Antibody Fv variants against the phosphoryl transfer protein HPr

The target is HPr of the phosphoryl transfer system, from Bacillaceae.

Target sequence (residues cited without a prefix): MKLTVQKPIFADAASQFVNTASKYNATILLKKDHWVVDSKSLLGVLALALQPGQEVDITFEGEGSDAFAQELVDAGLFAK

Starting Fv (heavy chain H:, light chain L:, each numbered sequentially): VH: QVQLVQSGAEVKKPGASVKVSCKASGYIFILYFHHWVRQAPGQGLEWMGRIGSQEDLLKYAPRLQDRVTMTRDTSTSTVYMELSSLRSEDTAVYYCARGDLERPLAIAYWGQGTTVTVSS VL: DVVMTQSPLSLPVTLGQPASISCKSSQSLLDDEGDNKLNWFQQRPGQSPRRLIYEGSNRSSGVPDRFSGSGSGTDFTLKISRVEAEDVGVYYCMQSFNAPYTFGQGTRLEIK

Co-folded model of the target and the binder:
């Protein structure tokens, strides 16, 4: 699933992203330019240094991919 | 060309540990997940776990999680699997495998296998 | 754990004839994006496994078009349109929907 970053994913935004991902019992991979991190790892998410306008790809192991993406959109972190 | 070259055959006694290596070449090592899968003589395939692409993103099969350790060395493009407290039923061929970029958690390529024999 | 069940476990086939292998999962392998997390592997005698099919129906590079995968959700089929001597081996389905990833028991294909 491809999403576009809407705000810098740092500090509160990074914590919000990680907390949202942590609600799911699935492995959720966040990929930018072939670099892959665990969406539940704050340090991993911060390492991508995501900025507005960048495109990411999310791999969701299991169910809940659409619900997760919608939560991120509703939080203003990403757009479809 | 993608190559996964594994270390040689091992003979171990019950209670010992074994560490199998898998040296990768022909691709950018840190971009891919690597898996370990084993096959007992005349039996099917058992997934043991995977290790991440950029960081140590680890997942072990619950059956083995207390005895298996997977590590990697990015400077040598090598993944490792260590199995402790060996039993005779751990006698198997151990395979390393690599995923895809597009399907990072799937298995796409396999090493040649390493025979581990556990006997008293 | 997702249980993968293959049938038949032994499949003797006359050379040149079609073969069909069934794989059923204990839960749906279809993700929210419409992709089936189901793979097929071939293991020839004395060799490492080789991927034939990914995501239920897509042939991997270099796999002959006589191999095809079909099905969705819980029911999947691997077909060989005309069995050749080189097709002898064991065929495994595997799910990559949830860890631990699990394999079917294998189907041994033999020329009779």
């Amino acid at each position: 699933m491809k999403l576009t970053v809407q705000k810098p994913i740092f500090a509160d935004a990074a914590s919000q992203f990680v907390n949202t991902a942590s609600k799911y019992n699935a492995t959720i991979l966040l990929k930018k330019d072939h670099w892959v991190v665990d969406s539940k790892s704050l340090l991993g998410v911060l390492a991508l240094a995501l900025q507005p306008g960048q495109e990411v790809d999310i791999t969701f192991e299991g169910e809940g991919s659409d619900a997760f993406a919608q939560e991120l959109v509703d939080a203003g972190l990403f757009a479809k | 060309q993608v190559q996964l070259v594994q270390s040689g055959a091992e003979v171990k006694k019950p209670g010992a540990s074994v560490k199998v290596s898998c040296k990768a070449s022909g691709y950018i090592f840190i971009l891919y997940f690597h898996h370990w899968v084993r096959q007992a003589p005349g039996q099917g395939l058992e997934w043991m776990g995977r290790i991440g692409s950029q960081e140590d993103l680890l997942k072990y099969a619950p059956r083995l999680q207390d005895r298996v350790t997977m590590t990697r060395d990015t400077s040598t493009s090598t993944v490792y699997m260590e199995l402790s407290s060996l039993r005779s039923e751990d006698t198997a061929v151990y395979y390393c495998a690599r995923g895809d970029l597009e399907r990072p958690l799937a298995i796409a390529y396999w090493g040649q296998g390493t025979t581990v024999t556990v006997s008293s | 754990d997702v249980v993968m069940t293959q049938s038949p476990l032994s499949l003797p086939v006359t050379l040149g004839q079609p073969a069909s292998i069934s794989c059923k999962s204990s839960q749906s392998l279809l993700d929210d994006e419409g992709d089936n997390k189901l793979n097929w592997f071939q293991q020839r005698p004395g060799q490492s496994p080789r991927r034939l099919i990914y995501e239920g129906s897509n042939r991997s590079s270099g796999v002959p078009d006589r191999f095809s995968g079909s099905g969705s959700g819980t029911d999947f089929t691997l077909k060989i349109s005309r069995v050749e001597a080189e097709d002898v081996g064991v065929y495994y389905c595997m799910q990559s929907f949830n860890a631990p990833y699990t394999f079917g028991q294998g189907t041994r294909l033999e020329i009779k």

All structures and binding outcomes here are computed predictions, untested by experiment.

(1) The edit H:p.Leu101Glu in CDR-H3 greatly increases predicted affinity over the starting Fv. The backbone hydrogen bond to Lys31 persists, leucine's packing against His34 is lost, and H:Leu105 now reaches Thr59. An acidic side chain may suit the neighborhood of Lys31, but no salt bridge appears, so the contacts only partly explain the gain. This mutant becomes the template, the best design so far, on which further edits are made.

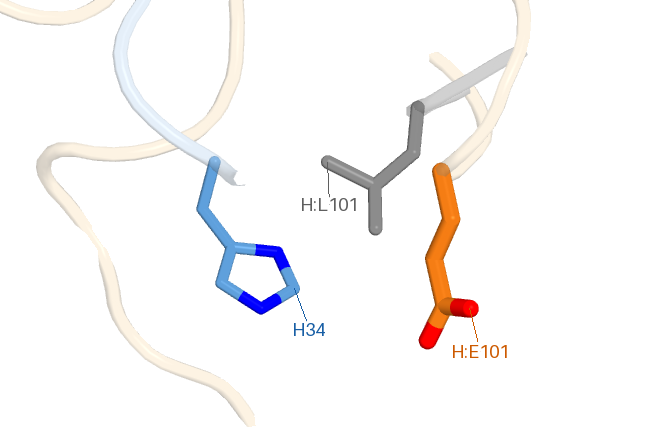
H:p.Leu101Glu beside His34, with the old side chain in gray, the new one in orange and the target in blue. Throughout, dashed lines are the polar contacts of just the one model drawn; a bond that most other predictions lack is treated as absent in the text.

(2) Together, H:p.Glu102Tyr and H:p.Leu105Asn in CDR-H3 are predicted to impair binding severely. In the template, H:Glu102 only grazes Lys31, whereas H:Leu105 rests on the strand residues Leu29, Thr59 and Glu61. The mutant cannot be placed reliably on the target. Loss of leucine's nonpolar surface is a plausible cause, although the two edits are not separated.

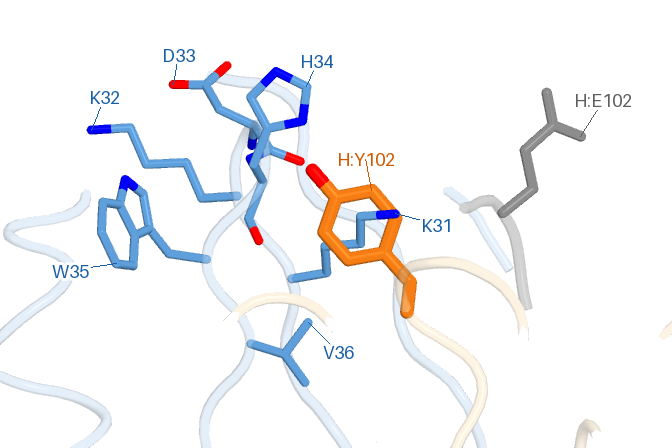
H:p.Glu102Tyr laid onto the template's pose, with target residues Lys31 to Val36.

(3) With H:p.Leu105Trp alone, predicted affinity falls sharply. Leucine's fit against Leu29, Thr59 and Glu61 gives way to an uncertain binding mode. Hydrophobic character therefore seems insufficient here, and the indole may be too large for the space.

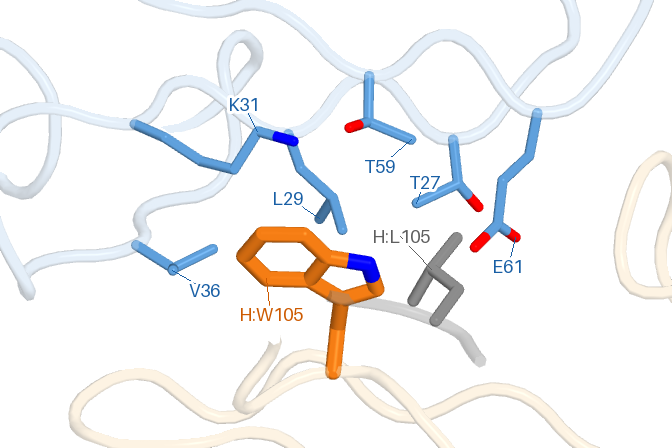
H:p.Leu105Trp among target residues including Leu29, Thr59 and Glu61.

(4) The CDR-L1 mutant L:p.Glu33Ile comes out behind the template in the prediction. Isoleucine still lies against Met1 but cannot make glutamate's hydrogen bond to that residue's backbone. Elsewhere, H:Leu57 gains contact with Leu29 and H:Gln54 leaves Trp35. The target's amino terminus appears to prefer a hydrogen-bonding partner.

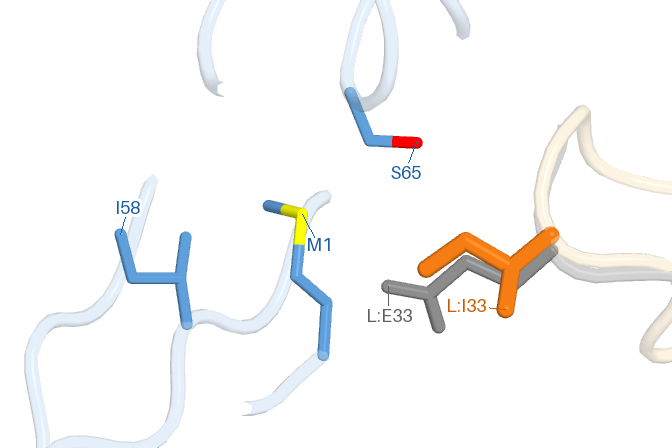
L:p.Glu33Ile with Met1, Ile58 and Ser65 of the target.

(5) H:p.Phe33Tyr in CDR-H1 is strongly disfavored by the calculation. Both rings sit against Leu29, so the contacts do not explain the difference. One possibility is that the added hydroxyl is buried without a polar partner.

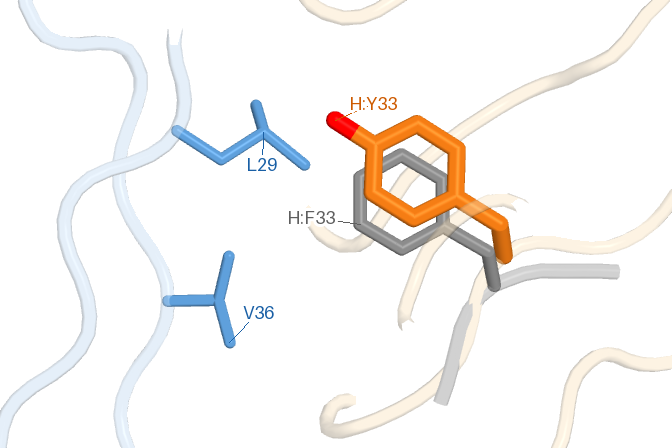
H:p.Phe33Tyr next to Leu29 and Val36.

(6) Combining H:p.Ile30Phe in CDR-H1 with H:p.Leu57Tyr in CDR-H2 decreases predicted affinity steeply. The template sets H:Ile30 against Trp35 and H:Leu57 against Asp38, while the mutant has no dependable docked arrangement. Either larger ring could crowd the target's strands, and this pair alone cannot show which matters.

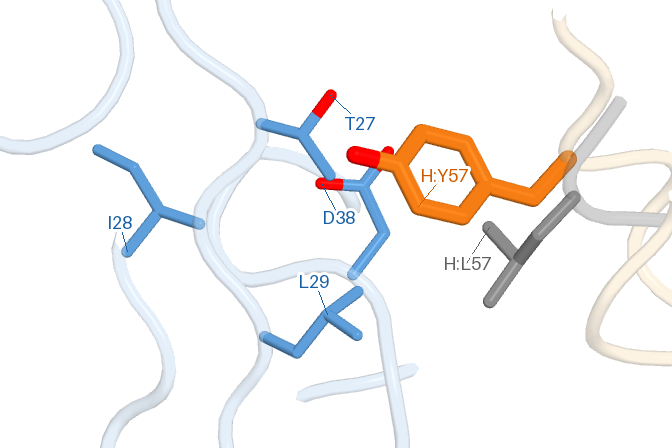
H:p.Leu57Tyr laid onto the template's pose, near Thr27, Ile28, Leu29 and Asp38.

(7) H:p.Ser53Tyr in CDR-H2 with H:p.Leu105Phe leaves predicted affinity about level. H:Tyr53 meets Leu29 and Val36, where serine only brushed Val36, and H:Phe105 adds Thr27 to leucine's partners. H:Lys59 and the L:Ala99 backbone form polar bonds to Glu61, and H:Pro104 reaches Thr59. However, H:Ile30 loses Trp35 and H:Leu31 loses His34, which may offset these gains. Phenylalanine thus appears tolerable at H:105, at least in this pairing, and the template is retained.

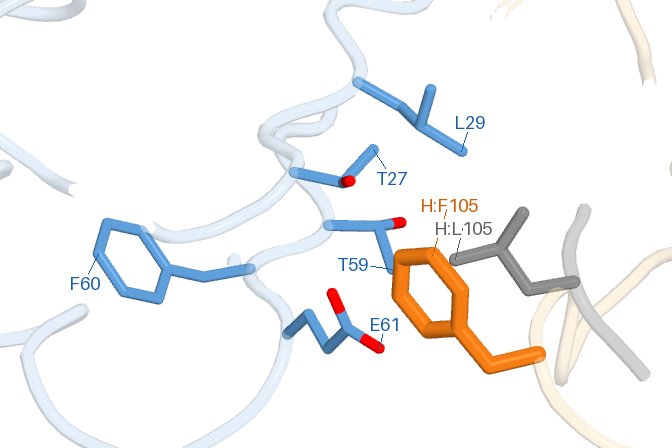
H:p.Leu105Phe with Thr27, Leu29 and Thr59 to Glu61.

(8) L:p.Ser96Tyr in CDR-L3 is predicted to impair binding. Serine makes marginal contact with Glu61, and tyrosine finds no lasting partner on the target, although H:Leu57 picks up Leu29. These contacts offer no clear cause, but the bulky ring might disturb neighboring antibody loops.

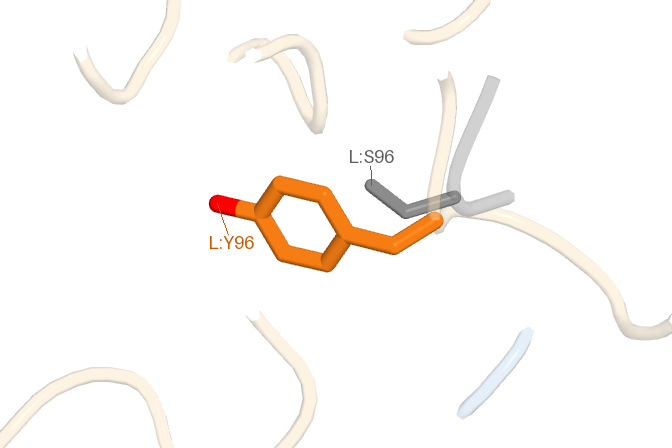
L:p.Ser96Tyr, with no target residue close enough to be drawn.

(9) The mutant L:p.Phe97Asn, also in CDR-L3, comes out far behind in the prediction. Phenylalanine covers the loop residues Gly62 and Glu63, and its backbone hydrogen-bonds to that of Gly62. With asparagine, no trustworthy complex emerges. Since asparagine could in principle make the same backbone bond, the ring probably helps hold the two loops together.

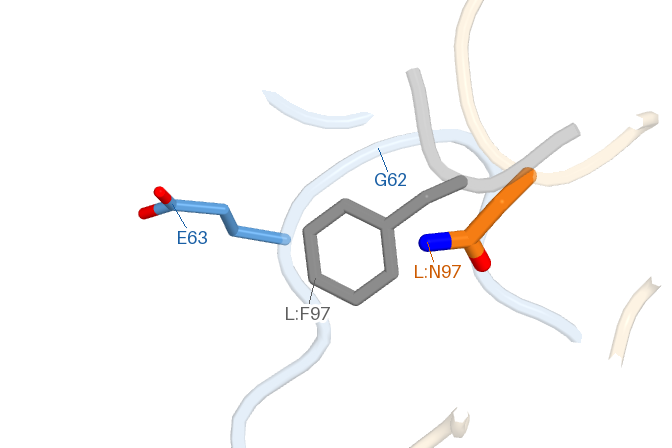
L:p.Phe97Asn beside Gly62 and Glu63.

(10) At the same position, L:p.Phe97Tyr makes little difference to predicted affinity. A hydrogen bond to Glu63 replaces phenylalanine's packing and backbone bond, and H:Ser53 gains a bond to the Val36 backbone. Set beside the asparagine mutant, this suggests that an aromatic ring matters more than its exact contacts. The template keeps phenylalanine.

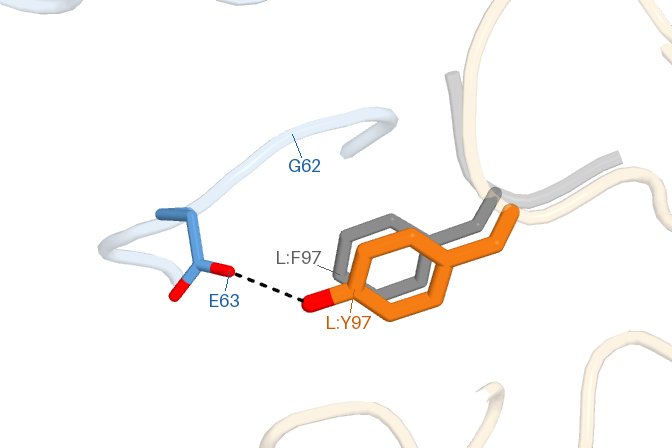
L:p.Phe97Tyr beside Gly62 and Glu63.

(11) Predicted affinity decreases when H:p.Gln54Lys in CDR-H2 accompanies L:p.Asp32His in CDR-L1. Lysine gives up glutamine's contact with Trp35 and only skims Gly44 and Ala47. Histidine lies against Phe60, Gly64 and Ser65, removing a close approach of like charges at Asp66 but also aspartate's hydrogen bonds to Ser65 and Asp66. H:Lys59 replaces H:Arg50 at Thr27, H:Ser53 bonds to Val36, H:Leu105 leaves Thr59, and H:Asp56 nears the similarly charged Asp38. The lost bonds at the start of the target helix may contribute, but neither edit is isolated.

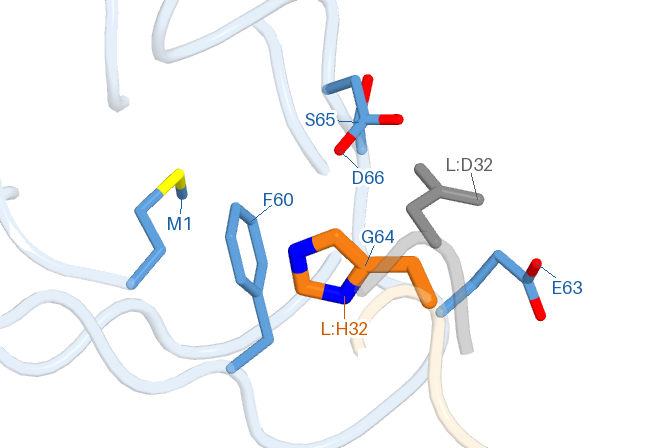
L:p.Asp32His with Met1, Phe60 and Glu63 to Asp66.

(12) Predicted affinity rises when H:p.Asp56Ser in CDR-H2 accompanies L:p.Ser60Ala in CDR-L2. H:Asp56 has no persistent target contact, whereas serine hydrogen-bonds to Asp38. H:Gln54 trades Trp35 for hydrogen bonds to Ser41 and the Asp38 backbone, H:Leu57 gains Leu29, and H:Leu105 loses Thr59. Removing a negative charge plausibly lets CDR-H2 settle near Asp38. Neither residue at L:60 engages the target steadily, though an indirect contribution cannot be excluded. Both edits enter the template.

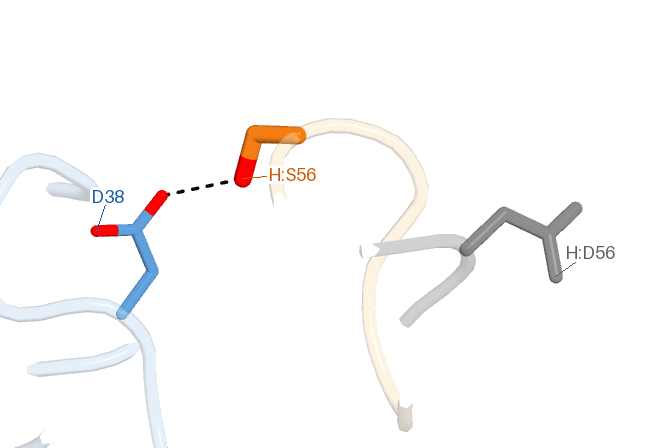
H:p.Asp56Ser near Asp38, with the earlier binder laid onto the mutant's pose.

(13) H:p.Leu31Phe in CDR-H1 is favored by the calculation. The side chain rests on His34 and Trp35 both before and after the edit. With the partners unchanged, the benefit may come from a broader, flatter surface against these aromatic residues. The edit is carried into the template.

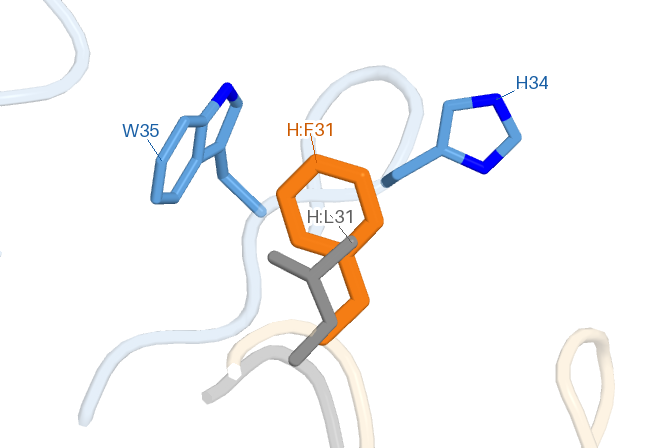
H:p.Leu31Phe against His34 and Trp35.

(14) L:p.Ser96Asn is essentially neutral in the prediction. Neither serine in the current template nor asparagine keeps up contact with the target. The position seems to accept a small polar residue more readily than the earlier tyrosine, and serine stays.

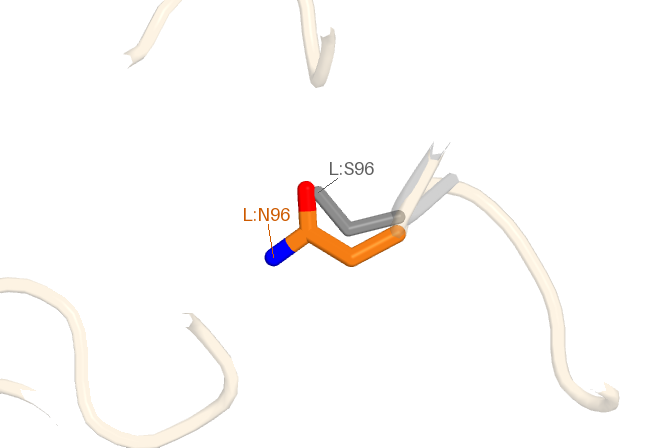
L:p.Ser96Asn, with no target residue within drawing distance.

(15) On its own, H:p.Leu57Tyr causes a large fall in predicted affinity. Leucine fits against Leu29 and Asp38, but the tyrosine mutant has no well-defined position on the target, perhaps because the ring does not fit there. This edit could suffice to explain mutant 6, although the template differs and the effect of H:p.Ile30Phe remains unknown.

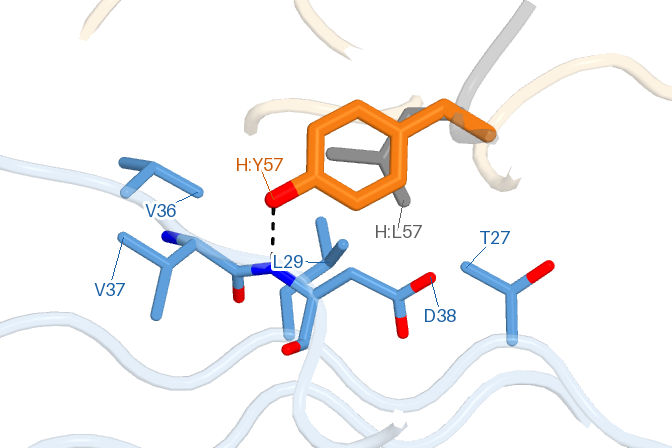
H:p.Leu57Tyr with Thr27, Leu29 and Val36 to Asp38.

(16) With L:p.Asn98Val in CDR-L3, predicted affinity is roughly unchanged. Asparagine makes glancing contact with Glu61 and Gly62, and valine with Glu61 only, consistent with a peripheral position. The edit is not carried forward.

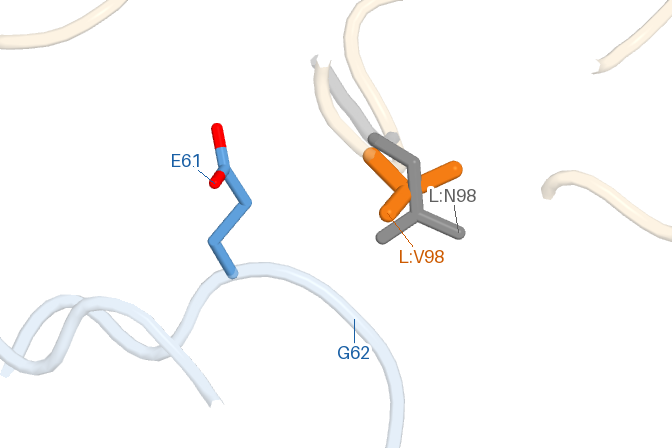
L:p.Asn98Val near Glu61 and Gly62.

The best design overall is mutant 13, which carries H:p.Leu31Phe, H:p.Asp56Ser, H:p.Leu101Glu and L:p.Ser60Ala. It comes out far ahead of the starting Fv in the prediction, and its interface is modelled with confidence.

Final sequence: VH: QVQLVQSGAEVKKPGASVKVSCKASGYIFIFYFHHWVRQAPGQGLEWMGRIGSQESLLKYAPRLQDRVTMTRDTSTSTVYMELSSLRSEDTAVYYCARGDEERPLAIAYWGQGTTVTVSS VL: DVVMTQSPLSLPVTLGQPASISCKSSQSLLDDEGDNKLNWFQQRPGQSPRRLIYEGSNRASGVPDRFSGSGSGTDFTLKISRVEAEDVGVYYCMQSFNAPYTFGQGTRLEIK

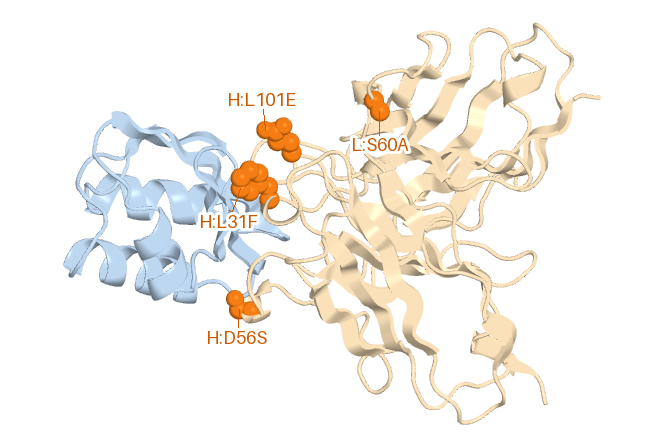
The whole final complex, with HPr in pale blue, the Fv in pale orange and the side chains that differ from the start as orange spheres.

Against this target, the predictions favor closely fitted nonpolar side chains around Leu29, supplied by H:Phe33, H:Leu57, H:Pro104 and H:Leu105. Next to them, H:Ile30 meets Trp35, and phenylalanine is preferred to leucine at H:31, over His34 and Trp35. The Gly62 and Glu63 loop is best served by an aromatic residue at L:97, either phenylalanine or tyrosine.

Around this core, the favored model matches the target's polar groups. Glu61 forms salt bridges with H:Arg50 and H:Lys59 and a hydrogen bond with L:Tyr101, though these positions are not varied. Neutral H:Ser53, H:Gln54 and H:Ser56 bond along Val36, Asp38 and Ser41. Glutamate is preferred to leucine at H:101, where it hydrogen-bonds to His34 in the final complex, while L:Asp32 and L:Glu33 engage the backbone at Gly64, Ser65 and Met1.

The predictions disfavor tyrosine at H:33, H:57 or L:96, tryptophan at H:105, asparagine at L:97 and isoleucine at L:33. Less certainly, because the evidence comes from paired edits, they also argue against an acid at H:56, a small polar residue at H:105 and loss of the hydrogen bonds at L:32.